Cas2 is a CRISPR-associated endoribonuclease, from a family that helps microbes acquire immune memory. The site considered here combined a largely helical surface with neighbouring strand and loop residues, and the binder was a 126-residue nanobody. Every structure and effect below came from computation rather than measurement, so real binding may differ.

Target sequence: MAQGRKRYLVAYDIRDSKRLRKVHKTMLGYGWSMQYSVFICDLDVMELIAMKTELAEIIHHAEDSIAMIDIGDPSQRGSGCFQFMGAAIPLPTSGPVIL

Starting nanobody: EVQLVESGGGLVQPGGSLRLSCAASGFTFDDYAMSWVRQAPGKGLEWIGRIYLLGAALYNPSLKSLVTISRDNSKNTLYLQMNSLRAEDTATYYCARVRPGGGYFWNGSIGALDYWGQGTTVTVSS

Backbone model:
């Protein structure tokens, strides 16, 4: 059911406070917040396209930036590639639940 | 406080079309992804699709050709358009809200849904 998903680290720098809040709220629909502007997203191709389409509607293409880094197959890496200093934000301990 | 109220269900002939509505109140509707789910009599829950904050939608592949999900954020309303209805589409149809951070979970995950409507019943008579 969750086959074909890749894990992305998504980080953004949005230069306007109103657009920043909108980007943050949008990202909550696609992923898990590690920091205010840093998300982990487990996405298949269609989910990735949906996310890109919606973010493109919000950002100022000349001023804002979004980095999307494919950090591999969630089944192979899991949470082991992360290290935290300071206040740690819990990562999801299990993948999507199919009921 | 959070309320989701489905409407538009009823009796429809095979091959017909129907549009369901879900009126949302008690929360900032346009800050949330939303889902449609259905349950045929005596069957389990079946995920129909999810619509994201700005209107991008993803569907259960088995239903993609039959349904279209849309939202009108100015009216706090979620829609499900169904076409070419068949007897097997007889079910109770629910709208549900994706909880904050729930987008991390697979689209068909029921665990990602925090509030549900009461459902509206669609009957497709042969």
């Amino acid at each position: 059911m969750a086959q074909g998903r890749k894990r992305y680290l998504v980080a953004y720098d949005i230069r306007d406070s109103k657009r920043l809040r909108k980007v943050h709220k949008t990202m909550l629909g696609y992923g898990w917040s590690m920091q205010y502007s840093v998300f982990i997203c487990d996405l298949d191709v269609m989910e990735l396209i949906a996310m890109k389409t919606e973010l493109a509607e919000i950002i100022h293409h000349a001023e804002d930036s979004i980095a999307m880094i494919d950090i591999g197959d969630p089944s192979q890496r899991g949470s082991g590639c992360f290290q935290f200093m300071g206040a740690a934000i819990p990562l999801p301990t299990s993948g999507p639940v199919i009921l | 406080e959070v309320q989701l109220v489905e409407s538009g269900g009823g009796l429809v002939q095979p091959g017909g079309s129907l549009r369901l509505s879900c009126a949302a109140s008690g929360f900032t509707f346009d800050d949330y992804a939303m889902s449609w789910v259905r349950q045929a009599p005596g069957k389990g829950l079946e995920w129909i699709g999810r619509i994201y904050l700005l209107g991008a939608a993803l569907y259960n592949p088995s239903l993609k050709s039959l349904v279209t999900i849309s939202r009108d954020n100015s009216k706090n309303t979620l829609y499900l358009q169904m076409n070419s209805l068949r007897a097997e589409d007889t079910a109770t149809y629910y709208c549900a809200r994706v909880r904050p951070g729930g987008g991390y979970f697979w689209n068909g995950s029921i665990g990602a849904l925090d509030y549900w409507g009461q459902g509206t019943t669609v009957t497709v008579s042969s």

Numbering is sequential along each chain and follows no antibody scheme. Initially, Asp31 in the nanobody's first binding loop, CDR1, formed a salt bridge with target Lys25. CDR2 lay against the helices, its backbone hydrogen bonding to target Glu54, while CDR3 reached target Trp32, Glu47 and both ends of the Cas2 chain. Each design was made from the best so far, called the working design, and compared with it.

## Design 1: position 105

Mutating phenylalanine 105 to glutamate improved predicted binding. In CDR3, Phe105 had only grazed target Arg5, Pro96 and Val97, whereas Glu105 made a backbone hydrogen bond to Arg5. Binder Asn107 gained a backbone bond to target Glu47, although binder Trp106 lost contact with target Ile98. An acidic group plausibly suited the arginine's surroundings better than an underused ring. The mutation was carried forward.

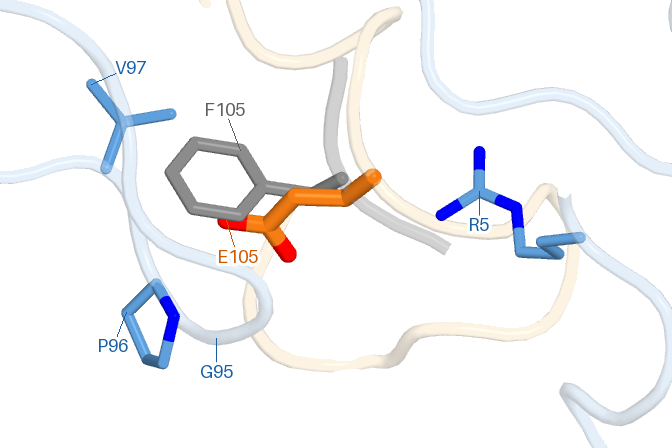
Phenylalanine 105 (gray) to glutamate (orange), with target Arg5, Pro96 and Val97 in blue. Here and below, any dashes link polar atoms that lie close in one sampled model; the text goes by what most predictions agree on, which may be fewer bonds.

## Design 2: position 107

With asparagine 107 changed to proline, affinity was expected to hold roughly steady. Asn107 had hydrogen bonded to target Glu47 through both backbone and side chain, while proline kept only the packing, suggesting that those bonds added little net benefit. The working design kept Asn107.

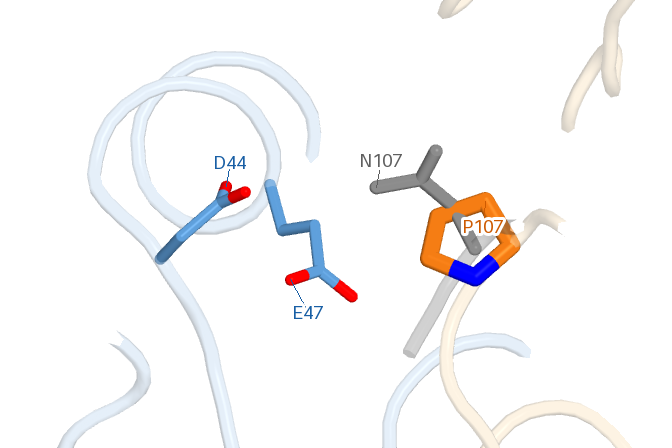
Asparagine 107 to proline, beside target Asp44 and Glu47.

## Design 3: position 58

In terms of predicted binding, leucine 58 to histidine was a large step backward. This CDR2 leucine had rested against target Met46 and Glu47, and the variant could not be placed reliably on Cas2. A polar ring may have been a poor substitute for an aliphatic group beside methionine.

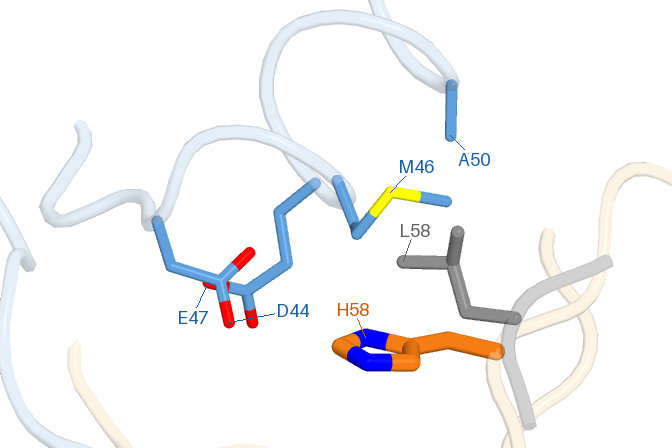
Leucine 58 to histidine, with target Met46, Glu47 and Ala50.

## Design 4: position 103

Glycine 103 to isoleucine was predicted to impair binding severely. Gly103, in CDR3, had lightly touched target Arg5 and the stretch from Leu28 to Gly31. No dependable complex emerged with isoleucine, perhaps because a branched side chain had no room there.

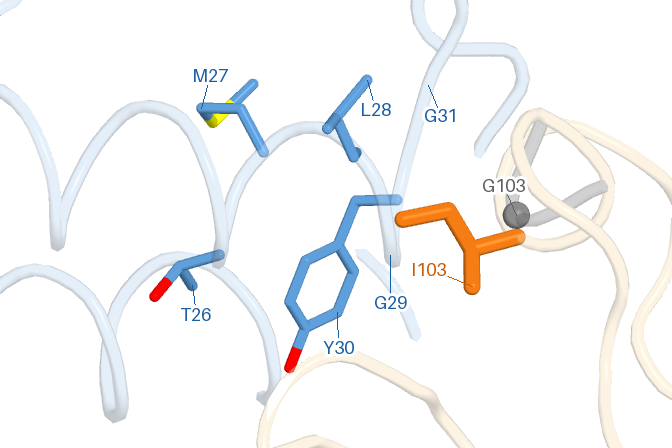
Glycine 103 to isoleucine, overlaid on the earlier design's pose near target Leu28 to Gly31.

## Design 5: position 103

With glycine 103 changed to alanine, expected affinity fell sharply. The same light contacts gave way to an uncertain binding mode. Since even a methyl group was costly, the loop may have needed either a very close approach or backbone angles that favor glycine.

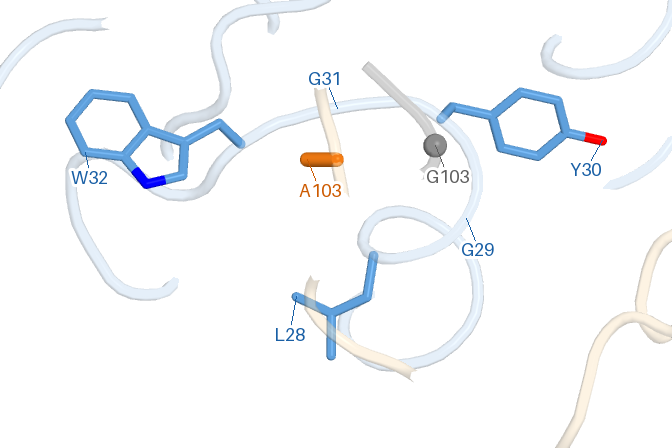
Glycine 103 to alanine, near target Leu28 to Trp32.

## Design 6: position 53

For modelled binding, leucine 53 to phenylalanine was a major setback. Leu53, in CDR2, had leaned on target Lys25, whose long hydrocarbon stem can support nonpolar packing. The variant had no trustworthy placement, possibly because the ring was too broad and rigid.

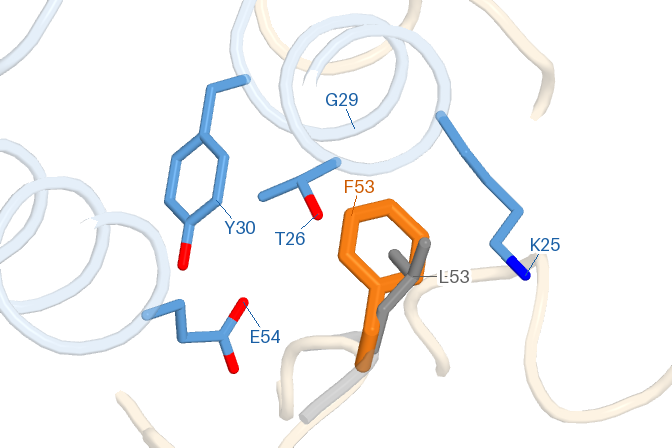
Leucine 53 to phenylalanine, with target Lys25, Thr26 and Glu54.

## Design 7: position 53

Leucine 53 to valine weakened predicted binding. Valine touched target Thr26 instead of Lys25. Binder Gly103 gained a backbone bond with target Leu28, but the nanobody lost its Asp31 salt bridge, its Tyr52 contact with target Ala50 and its Asn107 backbone bond to target Glu47. With both larger and smaller replacements disfavored, leucine's particular shape appeared to matter.

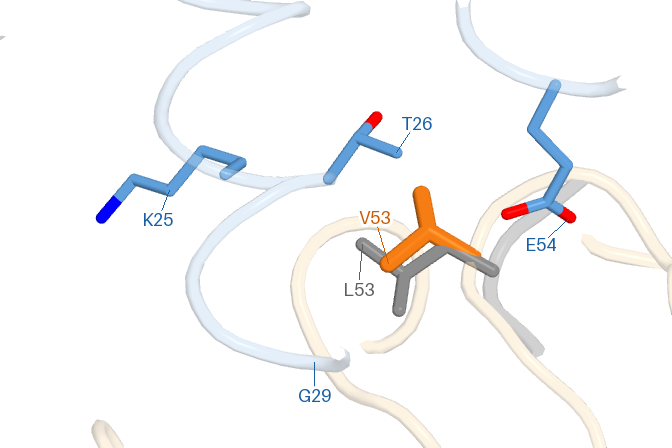
Leucine 53 to valine, beside target Lys25 and Thr26.

## Design 8: position 58

When the binder carried leucine 58 to tyrosine, its computed affinity dropped steeply. No credible arrangement replaced leucine's packing against target Met46 and Glu47. As with histidine, a flat ring bearing a polar group seemed ill suited to this patch.

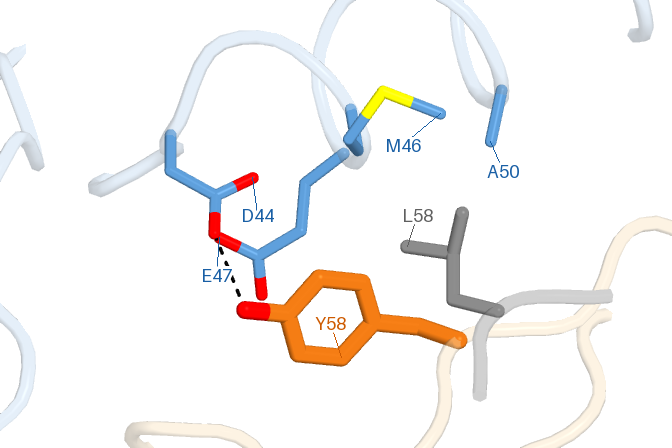
Leucine 58 to tyrosine, near target Met46, Glu47 and Ala50.

## Design 9: position 31

In predicted binding, aspartate 31 to arginine fell far behind the working design. Asp31 had paired with target Lys25, and the variant's position on Cas2 was unresolved. Replacing an attraction with two neighbouring positive charges was the likely cause.

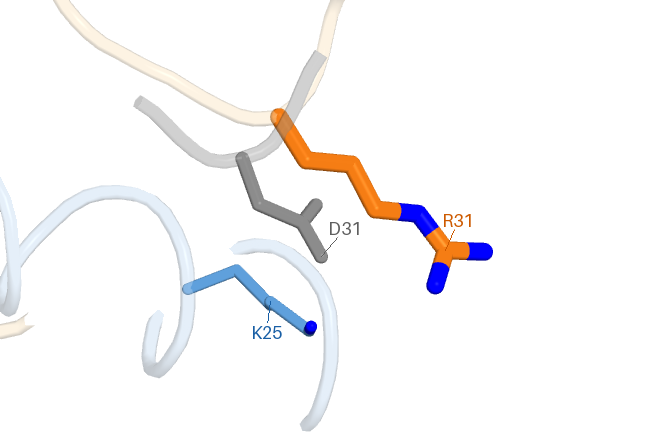
Aspartate 31 to arginine, with target Lys25.

## Design 10: positions 52 and 106

Tyrosine 52 to phenylalanine, together with tryptophan 106 to lysine, greatly impaired modelled binding. Tyr52 in CDR2 had covered target Gly29, Tyr30 and Ala50. Trp106 in CDR3 had lain against target Met1, Ala2 and Arg5, hydrogen bonding to the Met1 backbone. The pair yielded no reliable complex, and the cost of losing a hydroxyl could not be separated from that of trading an indole for a charge.

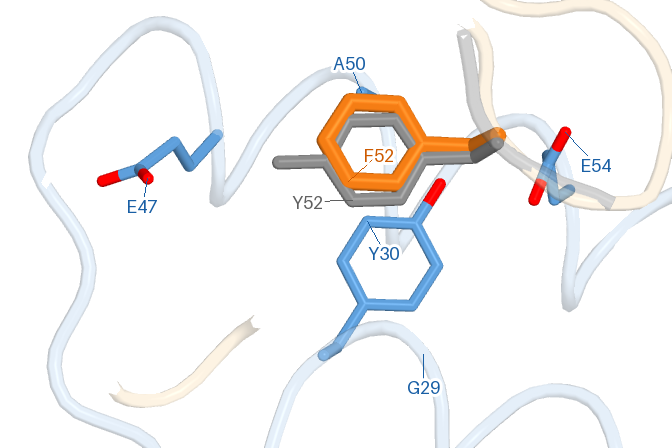
Tyrosine 52 to phenylalanine, with target Gly29, Tyr30 and Ala50.

## Design 11: position 58

With leucine 58 changed to proline, affinity was expected to fall a long way. The packing on target Met46 and Glu47 again gave way to an uncertain placement. Proline is nonpolar but short, and it constrains the backbone, so the position seemed to need leucine's reach and geometry as well as its hydrophobicity.

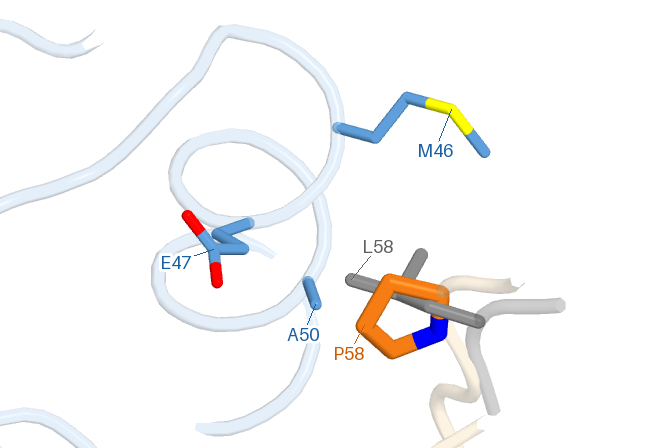
Leucine 58 to proline, beside target Met46, Glu47 and Ala50.

## Design 12: positions 104 and 105

In terms of predicted binding, tyrosine 104 to serine with glutamate 105 to tyrosine was a step backward. Tyr104 had contacted target Arg5, Gly31, Trp32, Pro96 and Val97, of which serine retained only Trp32. Tyr105 preserved the backbone bond to target Arg5, while binder Trp106 lost its packing on target Met1. Reduced packing, the missing negative charge or both could have been responsible.

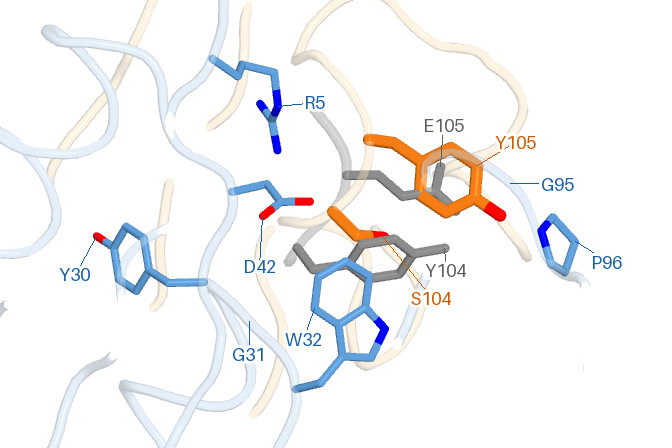
Tyrosine 104 to serine and glutamate 105 to tyrosine, near target Arg5, Gly31 and Trp32.

## Design 13: position 33

Alanine 33 to proline was predicted to improve binding. Ala33, in CDR1, had made no consistent contact, whereas proline settled against target Gly29. Glycine leaves room for a close approach to a helix, and the compact ring may have filled that space while stiffening the binder's loop. This became the working design, carrying Pro33 and Glu105.

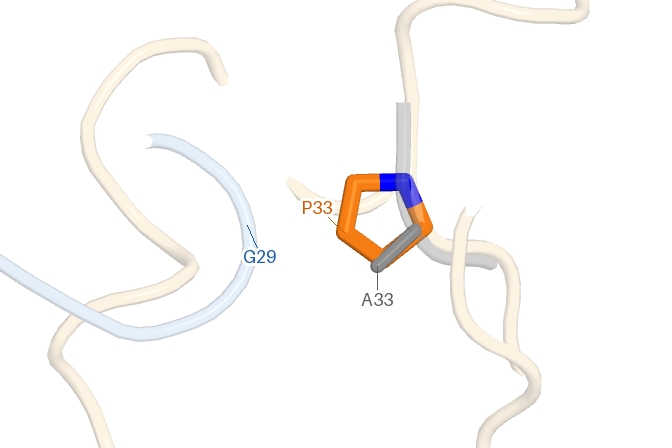
Alanine 33 to proline, beside target Gly29.

## Design 14: position 105

When the binder carried glutamate 105 to aspartate, its expected affinity fell sharply. In the working design, Glu105 now only skimmed target Arg5, Glu47 and Val97, and aspartate skimmed Arg5 alone. Binder Gly101 gained a backbone bond with target Leu28, but binder Tyr104 lost hydrogen bonds to target Arg7 and Asp42, and binder Asn107 lost its backbone bond to target Glu47. The charge was unchanged, so the shorter side chain may have acted by reshaping CDR3.

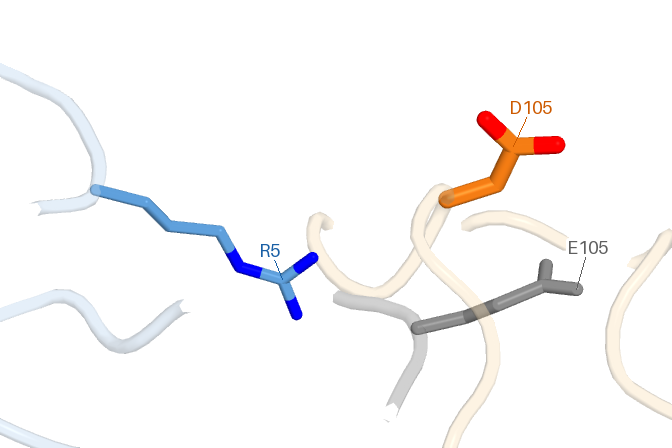
Glutamate 105 to aspartate near target Arg5, with the old binder overlaid on the new pose.

## Design 15: position 33

For computed binding, proline 33 to leucine was a loss relative to the working design. Leucine still met target Gly29, and binder Glu105 regained its backbone bond to target Arg5. However, the nanobody lost the Tyr104 bond to target Arg7, the Trp106 packing on target Arg5 and the Asn107 backbone bond to target Glu47. Proline's advantage therefore seemed to involve compactness or rigidity beyond simple contact.

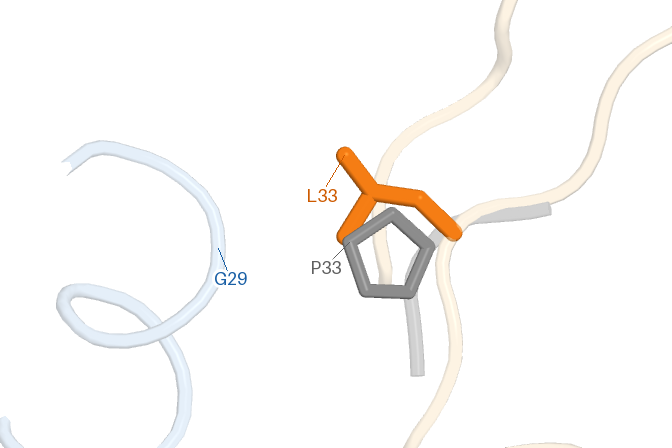
Proline 33 to leucine, with target Gly29.

## Design 16: positions 104 and 107

Tyrosine 104 to glycine, combined with asparagine 107 to tyrosine, improved predicted binding. Gly104 kept the backbone bond to target Arg5 but gave up contacts with target Arg7, Gly31, Trp32, Asp42, Pro92 and Thr93. Tyr107 lay against target Glu47 without asparagine's hydrogen bonds, and binder Pro33 no longer packed against target Gly29. These losses did not explain the gain, and neither mutation could be credited alone. Both joined the working design.

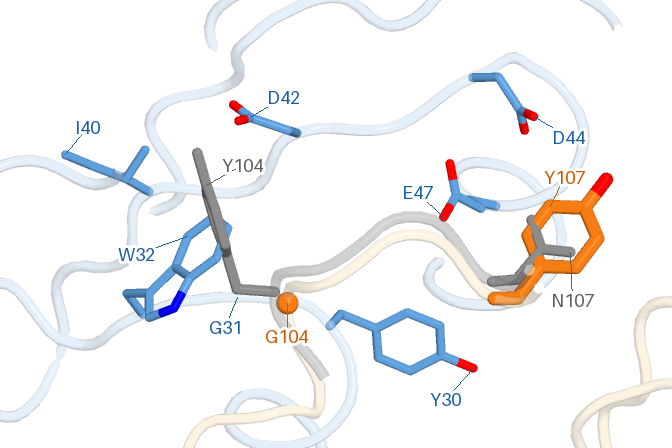
Tyrosine 104 to glycine and asparagine 107 to tyrosine, with target Trp32, Asp42 and Glu47.

## Design 17: positions 31 and 107

With aspartate 31 changed to lysine and tyrosine 107 to tryptophan, modelled affinity dropped steeply. The old residues had engaged target Lys25 and Glu47 respectively, and the variant gave no convincing complex. Charge reversal was a reasonable suspect, given design 9, although the larger ring may also have contributed.

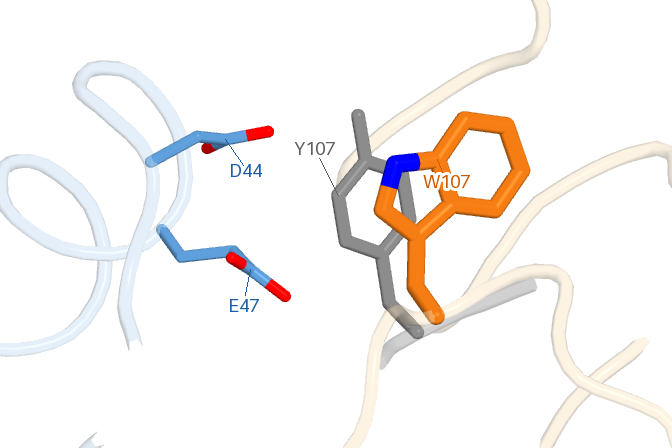
Tyrosine 107 to tryptophan, near target Asp44 and Glu47.

## Design 18: position 106

In terms of expected binding, tryptophan 106 to glycine was a step backward. The indole had packed against target Met1 and Arg5, whereas glycine merely brushed target Arg5 and Glu47. Binder Leu58 also lost contact with target Ala50. A broad aromatic surface probably helped hold the target's N-terminal segment.

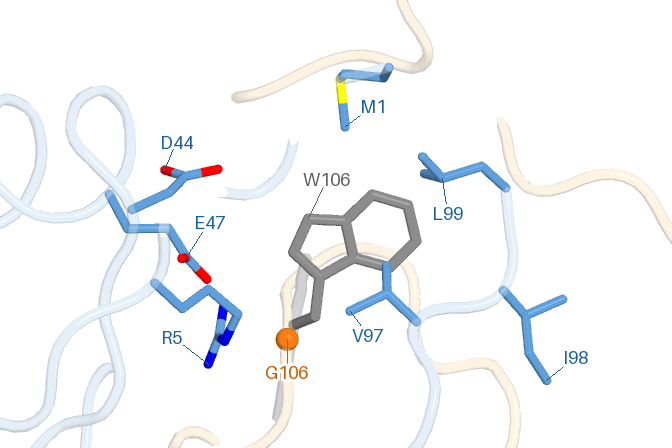
Tryptophan 106 to glycine, with target Met1, Arg5 and Glu47.

## Design 19: positions 53 and 104

Leucine 53 to lysine, together with glycine 104 to arginine, was predicted to impair binding severely. Leu53 had rested on target Lys25 and Gly104 had bonded to target Arg5, but the variant could not be positioned with confidence. Each mutation put a positive charge near an existing one, so repulsion at either site was plausible.

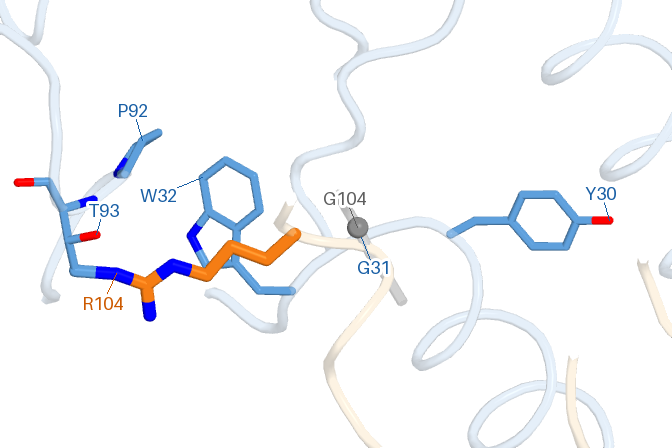
Glycine 104 to arginine, near target Tyr30, Gly31 and Trp32.

## What the predictions favored

Design 16 was the best overall, with predicted binding far better than that of the starting nanobody. It carried Pro33, Gly104, Glu105 and Tyr107.

Final nanobody: EVQLVESGGGLVQPGGSLRLSCAASGFTFDDYPMSWVRQAPGKGLEWIGRIYLLGAALYNPSLKSLVTISRDNSKNTLYLQMNSLRAEDTATYYCARVRPGGGGEWYGSIGALDYWGQGTTVTVSS

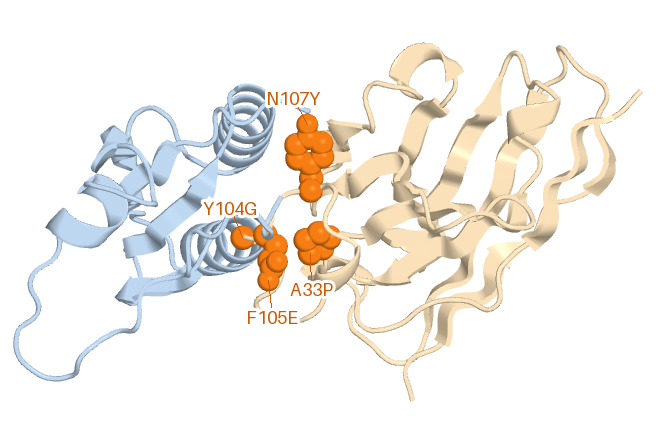
The final complex, with Cas2 pale blue, the nanobody pale orange and side chains that differ from the start as orange spheres.

On the helical surface, the predictions favored an acidic binder residue at 31 and leucine at 53, both meeting target Lys25, and another leucine at 58 against target Met46, Glu47 and Ala50. Binder Tyr52 covered target Gly29 and Tyr30. The backbone of binder residues 54 to 56 bonded to target Glu54, with Leu54 also packing against target Lys22 and Ile58, although that segment was never varied. At binder position 33, proline was preferred to alanine or leucine.

In CDR3, the predictions favored glycine at 103, glutamate rather than aspartate or phenylalanine at 105, and tryptophan at 106 against target Met1 and Arg5. Gly104, bonded through its backbone to target Arg5, and Tyr107, lying on target Glu47, were supported only as a pair. The changes to avoid were positive charge facing target Lys25, rings in place of Leu53 or Leu58, a shorter side chain at 53, added bulk at 103 and removal of the indole at 106.